Designing a minibinder against Deefgea CutA

The site on the divalent-cation tolerance protein CutA from Deefgea posed a mixed chemical problem. Its helices and loops set nonpolar proline rings among histidines, threonines, acidic side chains and exposed backbone, so a binder had to cover carbon surface while compensating the polar groups it cut off from water.

Target sequence: MTTPTEILIVWCNCPDHATATHLASGLVKEKLAACVNVLPAVESIYHWENRLENATEVPLMIKTTRANYCQLENWLQTHHPYTIAEIIATPVTAGLPAYLNWVRTATAENI

Starting 86-residue minibinder: SNEEEIERALRELRRLIAEFRREVERAEEEDFARLKKKAKELFAKAHRAAKRLGAPERFKPLKIELLELYDELAEIEKEYRRRKNQ

A model of the two together, with the target as the first chain:
């Protein structure tokens, strides 16, 4: 690990591409994320109310810092069209130092 | 026809969104939680209609408008709290 768990990858699913690009742009404009990847659509399979459900969703892969996570989570809860949005984070355990430092500086204004 | 059904759904959504904008203009502190929930319900209605009618591109402008209304409502609430704390 080149740094402690200061950098996070946050995953969030969206109902469609338009929502995904809207949220991605908002996160970057607010400097809550350094970069957001809008991924190809996925099939989400899960149980809901005793039924097996199948939905098409567009994932966001969000690069941010632990310092920004709470603000990022709150922003997503406010702006995401789902009542309960999928928002989960994983720590980056290793990475190119210059890139990790860029993530820090790109989001530093919100600290 | 399918086209007539799509146009009917779009008209209804536009009417509901216009009414919602007027509610936001008159909003006071006790309204913000309800209005935030209503905005999400309107988006869900547009999304379901788009899927049911197989016409995602026709509903895209309305869904984007609703996402922008989430942003506006968040800013209104933030400004209200800022003024209240003076």
């Amino acid at each position: 690990m080149t740094t402690p768990t200061e950098i996070l990858i946050v995953w969030c699913n969206c109902p469609d591409h338009a929502t995904a690009t809207h949220l991605a742009s908002g996160l970057v404009k607010e400097k809550l994320a350094a970069c957001v990847n809008v991924l190809p659509a996925v099939e989400s399979i899960y149980h809901w109310e005793n039924r097996l459900e199948n939905a098409t969703e567009v994932p966001l892969m969000i690069k941010t810092t632990r310092a920004n996570y709470c603000q990022l989570e709150n922003w997503l809860q406010t702006h995401h069209p789902y009542t309960i949005a999928e928002i989960i984070a994983t720590p980056v355990t290793a990475g190119l130092p210059a890139y990790l430092n860029w993530v820090r500086t790109a989001t530093a204004e919100n600290i | 026809s399918n086209e007539e059904e799509i146009e009917r759904a779009l008209r209804e959504l536009r009417r509901l969104i216009a009414e919602f904008r007027r509610e936001v203009e008159r909003a006071e502190e006790e309204d913000f939680a309800r209005l935030k929930k209503k905005a999400k319900e309107l988006f869900a209605k547009a999304h379901r209609a788009a899927k049911r009618l197989g016409a995602p591109e026709r509903f895209k402008p309305l869904k984007i408008e609703l996402l922008e209304l989430y942003d506006e409502l968040a800013e209104i609430e933030k400004e209200y709290r800022r003024r209240k704390n003076q």

All structures and binding outcomes here were predicted by computation, and none was measured in an experiment.

The binder initially presented its second and third helices. From helix 2, Lys40 hydrogen-bonded to the target's backbone, Phe43 lay against target Pro15 and Pro81, and His47 also met Pro15. From helix 3, Lys60 touched target Ala18, Lys63 formed a salt bridge with target Asp16, and Leu67, Tyr70 and Asp71 together covered target Thr19, His22, His79 and Pro81. Each round edited the best design so far, called the template, and was judged against it.

1. When it came to Y70I/D71S, predicted binding got far better. On binder helix 3, Ile70 kept the tyrosine's contacts with target His79 and Pro81, while Ser71 kept the hydrogen bond to target His22 but gave up the aspartate's hold on His79. A compact, branched side chain may have fitted against those rings more easily than tyrosine, although neither edit was tested alone. Both entered the template.

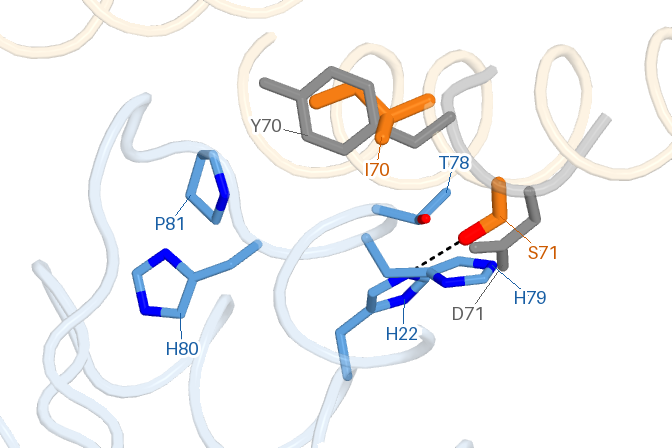
Y70I/D71S, with old side chains in gray, new ones in orange and target residues, including His22, His79 and Pro81, in blue. The close-ups each come from a single predicted structure, whose polar contacts are dashed; some don't hold up in repeat predictions, and the text doesn't count them.

2. Carrying A39Y, the binder was predicted to attach more firmly. Ala39 on helix 2 had made no lasting contact, whereas tyrosine reached target His79 and Pro81 and hydrogen-bonded to the His79 backbone. Binder Ile70 also gained target Thr78, while Ile64 and Leu67 lost target Ala18 and Pro81, respectively. The ring probably filled unused space at the interface, and the edit was kept.

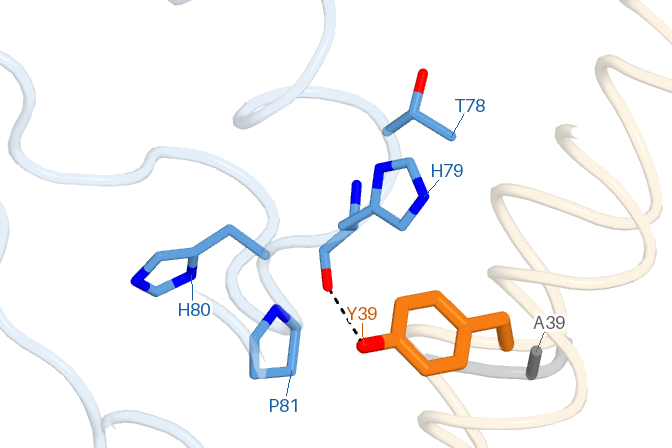
A39Y beside target Thr78, His79, His80 and Pro81.

3. For F43V, predicted affinity showed a large decline from the template. Binder Phe43 had spanned target Pro15 and Pro81, but valine reached only Pro81, and binder Tyr39 lost its own contact with that proline. Aromatic faces pair well with proline rings, and valine was probably too short to bridge the two loops. Phe43 stayed.

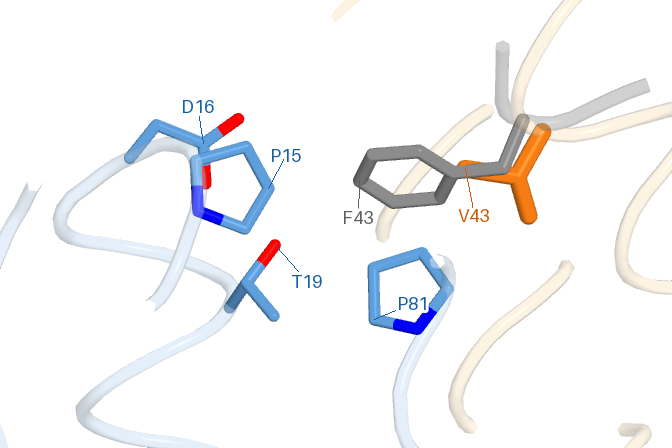
F43V beside target Pro15, Asp16, Thr19 and Pro81.

4. The computed consequence of S71D/I76K for complex formation was a gain. Binder Ser71 by then only grazed target His22 and His79, and the restored aspartate hydrogen-bonded to His22. Binder position 76, also on helix 3, had no stable target contact as either residue. A carboxylate is a good partner for histidine, which could explain the gain, but an indirect contribution from Lys76 could not be excluded. Both edits were carried forward.

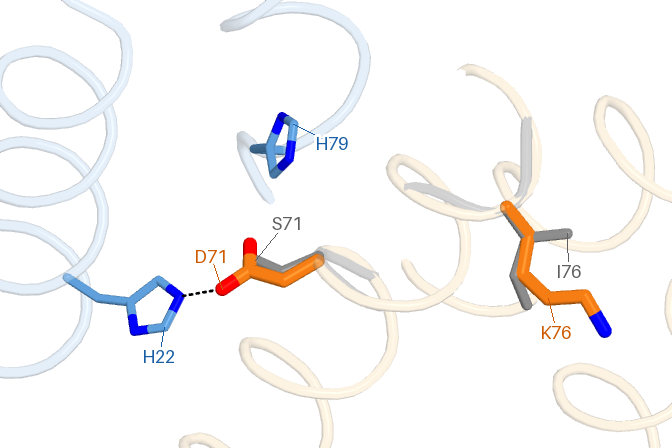
S71D/I76K with target His22 and His79.

5. With Y39F, the modelled binder gripped the target about the same. Phenylalanine lost the hydrogen bond to the backbone of target His79 but rested against His79, His80 and Pro81. This suggested that the ring supplied most of the benefit and the hydroxyl was dispensable. The template kept Tyr39.

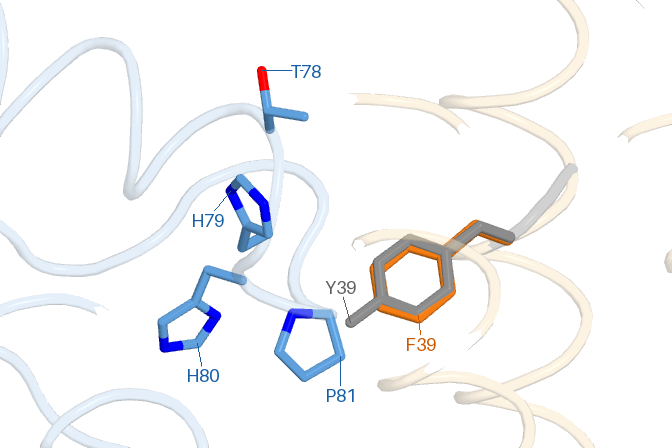
Y39F beside target Thr78, His79, His80 and Pro81.

6. As for I70K, predicted binding got far worse. Lysine retained the isoleucine's contacts with target Thr78 and His79 and added a hydrogen bond to the Thr78 backbone. On binder helix 2, however, Lys36 lost target Thr78, Tyr39 stopped resting on target His79, and Lys40 lost its bond to target His80. A charge in this partly covered spot probably cost more than the new bond repaid. Ile70 stayed.

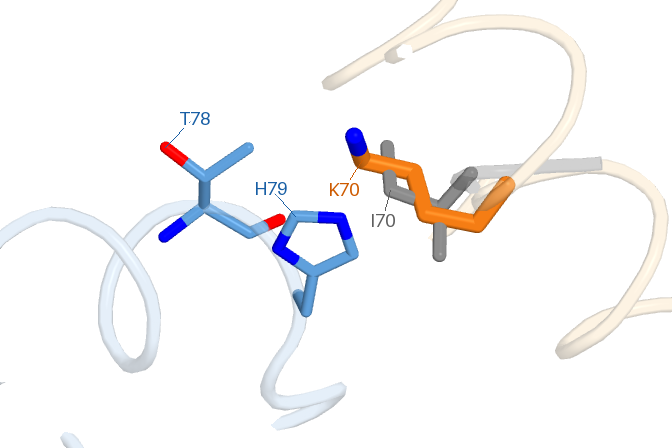
I70K beside target Thr78 and His79.

7. Carrying K40S/L67M, the binder was expected to attach less firmly. Binder Lys40 had hydrogen-bonded to the backbone of target Gln77, His80 and Tyr82, whereas serine bonded only to that of Pro81. Binder Lys36 took over the bonds to Gln77 and His80, and Met67 added target Ala18 to the leucine's contacts. Losing the long lysine's reach was a plausible cause, though the edits were not separated. Neither was kept.

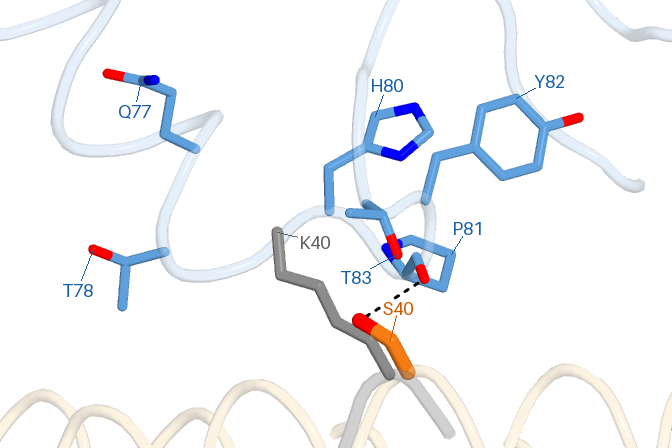
K40S beside target Gln77, His80, Pro81 and Tyr82.

8. For I64Y/L67H, computed affinity fell below the template's. On binder helix 3, Tyr64 settled against target Ala18, which isoleucine had only brushed, and His67 kept the leucine's contacts while adding Ala18 and a hydrogen bond to target Thr19. Meanwhile, binder Tyr39 no longer lay against target His79, and Lys60 lost Ala18. The added contacts may have come at the expense of the wider fit. The template was unchanged.

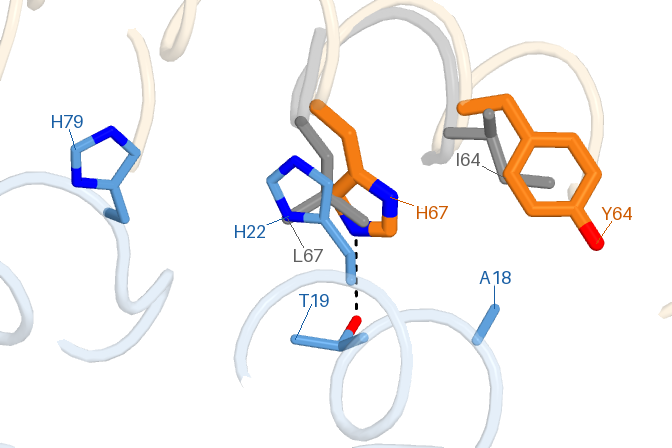
I64Y/L67H with target Ala18, Thr19, His22 and His79.

9. The predicted consequence of K40F/I64R for complex formation was a large loss. Binder Phe40 touched target Pro81, Tyr82 and Thr83, but its ring could not replace the lysine's hydrogen bonds to the backbone. Binder Arg64 found no lasting partner. Together with round 7, this suggested that the target's backbone oxygens needed a long donor, although both rounds included a second edit. The pair was dropped.

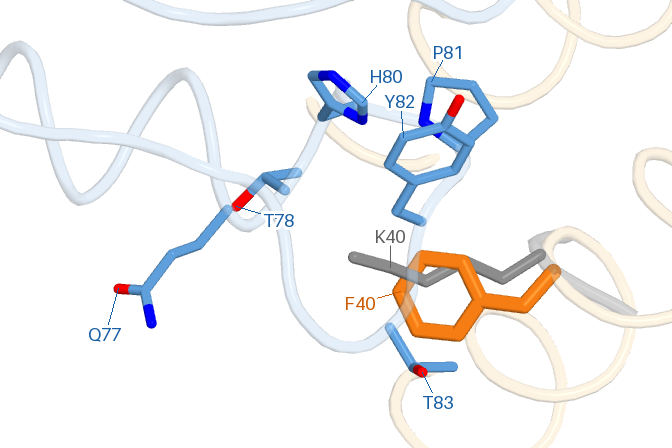
K40F beside target Gln77, His80, Pro81, Tyr82 and Thr83.

10. With F43M/I64M, the binder's predicted grip was worse. Met43, like valine earlier, held target Pro81 but lost Pro15, while binder Met64 only skimmed target Ala18 and His22. The result again fitted a need for a broad ring between the prolines, though Met64 may have shared the blame. Neither edit was retained.

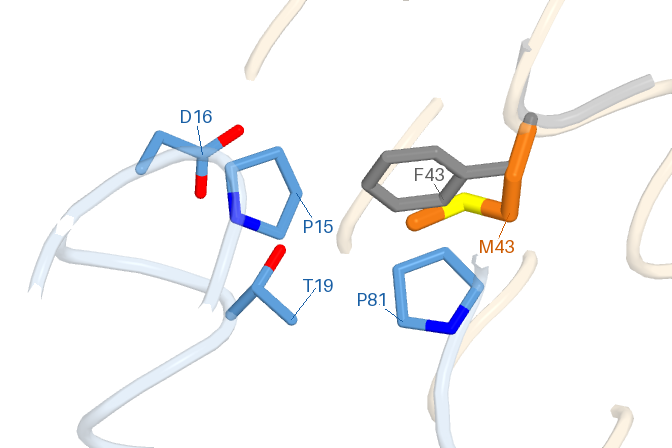
F43M beside target Pro15, Asp16, Thr19 and Pro81.

11. When it came to Y39L/H47M, modelled binding got far worse. Binder Leu39 kept none of the tyrosine's contacts, whereas Met47 still met target Pro15 as histidine had. Binder Lys36 and Ile70 also lost target Thr78. Removal of the ring at position 39 seemed the likelier cause, but this round did not isolate it. The template stood.

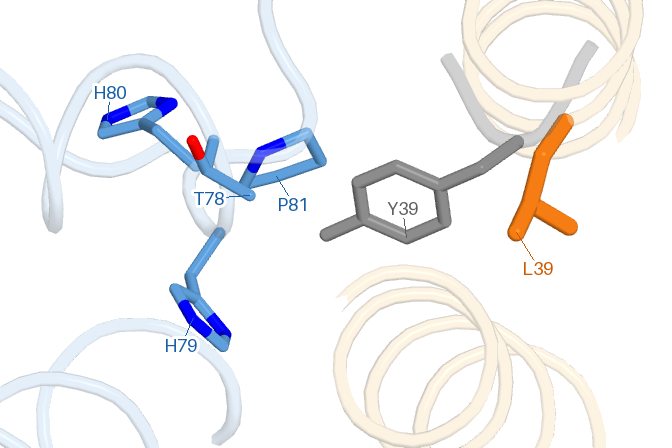
Y39L beside target Thr78, His79, His80 and Pro81.

12. Carrying H47Y/A74Y, the binder was predicted to hold less firmly. Tyr47 preserved the contact with target Pro15. On binder helix 3, Ala74 had lightly touched target Thr78 and His79, and tyrosine pressed against both and against Trp75, while binder Lys60 lost target Ala18. The contacts did not clearly explain the decline, though extra bulk may have shifted the helix. Both edits were discarded.

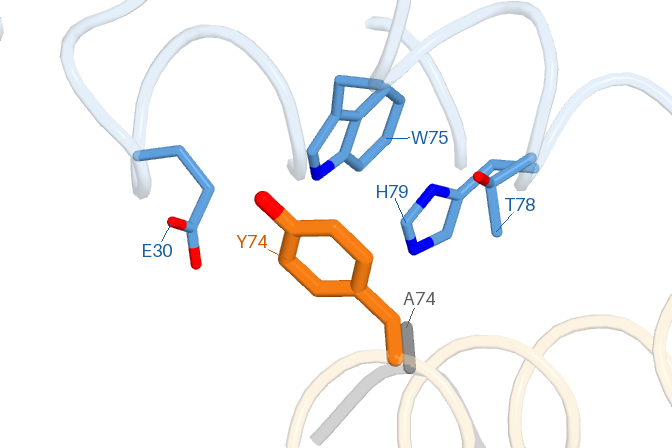
A74Y beside target Glu30, Trp75, Thr78 and His79.

13. For Y39G/I70R, expected affinity dropped far below the template's. Binder Gly39 lost the tyrosine's contacts. Arg70, like lysine before it, bonded to the backbone of target Thr78, and binder Lys40 again lost its bond to target His80. The missing ring, glycine's tendency to loosen helices and the charge at position 70 could each have contributed. Neither edit went forward.

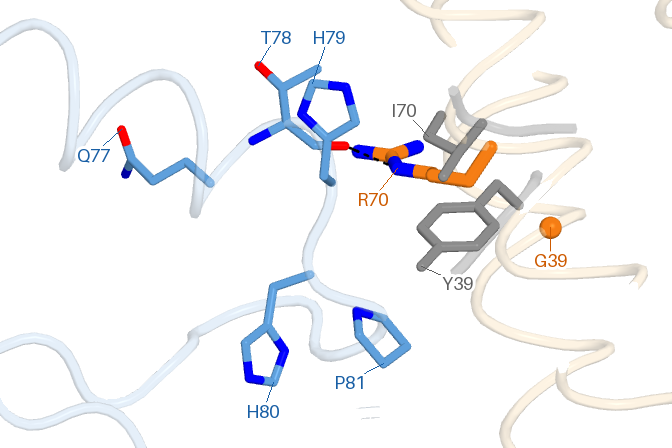
Y39G/I70R with target Gln77, Thr78, His79, His80 and Pro81.

14. E75Q made essentially no difference to predicted complex formation. Glu75 on binder helix 3 had sat near the similarly charged target Glu30, and neutral glutamine removed that pairing without forming a stable contact. Any repulsion was probably weak, perhaps screened by water. The template kept Glu75.

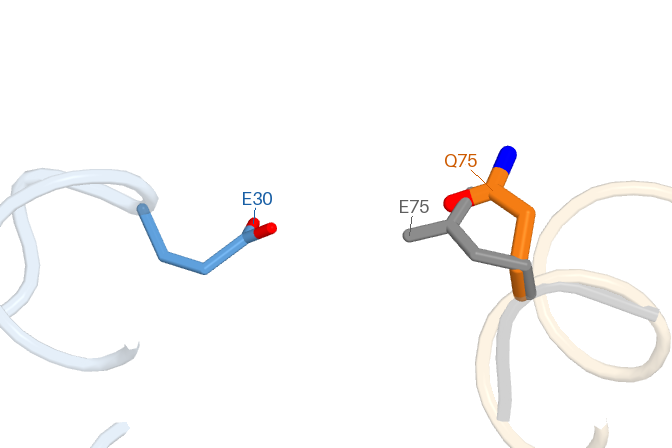
E75Q with target Glu30.

15. With A74L, the modelled binder gripped the target less well. Leucine made fuller contact with target Thr78 and His79 than alanine had, but binder Ile70 lost both residues and Lys36 lost Thr78. The larger side chain apparently displaced its neighbours, consistent with a penalty for bulk in round 12. Ala74 stayed.

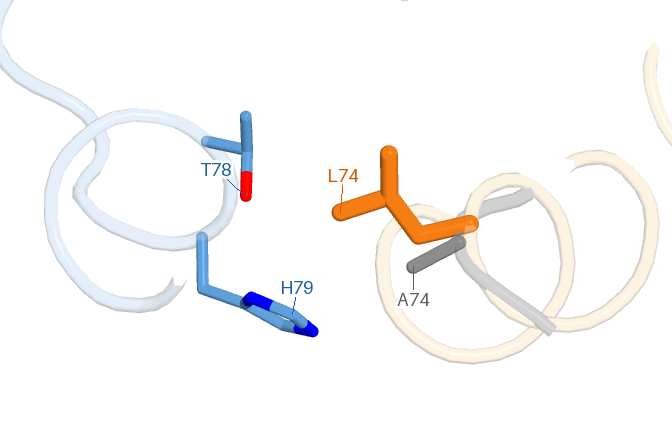
A74L beside target Thr78 and His79.

16. As for Y39M, predicted binding got worse. Methionine reached target Pro81 but lost both the tyrosine's contact with His79 and its backbone hydrogen bond, although binder Leu67 regained Pro81. Since phenylalanine had been tolerated without that bond, the missing ring was the likelier explanation. Tyr39 stayed.

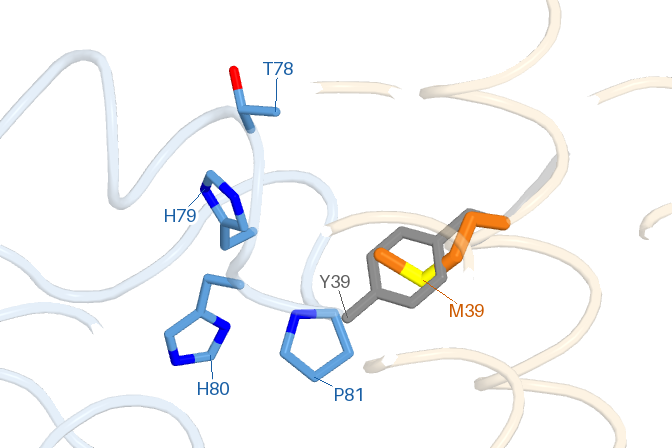
Y39M beside target Thr78, His79, His80 and Pro81.

The best design was the template from round 4, which differed from the start by A39Y/Y70I/I76K, position 71 having returned to aspartate. It was predicted to bind far better than the starting design, and its interface was modelled with confidence.

Final sequence: SNEEEIERALRELRRLIAEFRREVERAEEEDFARLKKKYKELFAKAHRAAKRLGAPERFKPLKIELLELIDELAEKEKEYRRRKNQ

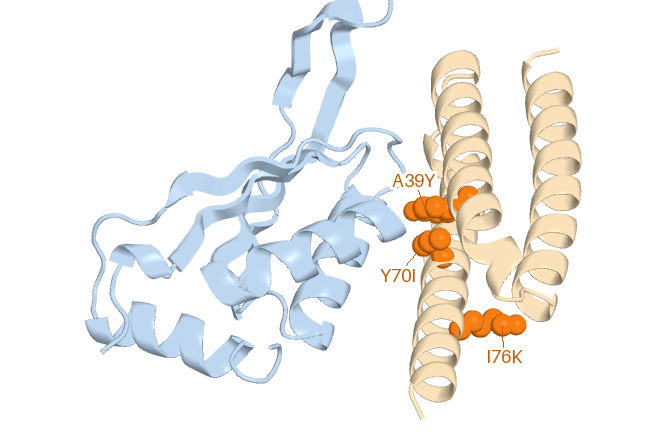
The final complex, with the target in pale blue, the binder in pale orange and the side chains changed by A39Y/Y70I/I76K as orange spheres.

The predictions favored an interface carried by binder positions 39, 40, 43 and 70. Position 39 did best with an aromatic ring, tyrosine or phenylalanine, against target His79 and Pro81, and position 43 with phenylalanine spanning target Pro15 and Pro81. Position 70 suited a compact, nonpolar isoleucine beside target Thr78 and His79. On the weaker evidence of paired edits, the predictions also favored Lys40 for bonding to the target's backbone, Asp71 facing target His22, and Leu67 over target Thr19 and His22. Salt bridges from binder Lys63 to target Asp16 and from binder Lys78 to target Glu30 were present but untested. The changes to avoid were nonaromatic residues at 39 or 43, a positive charge at 70, bulk at 74 and, probably, removal of Lys40. New contacts generally brought no predicted benefit when they displaced these interactions.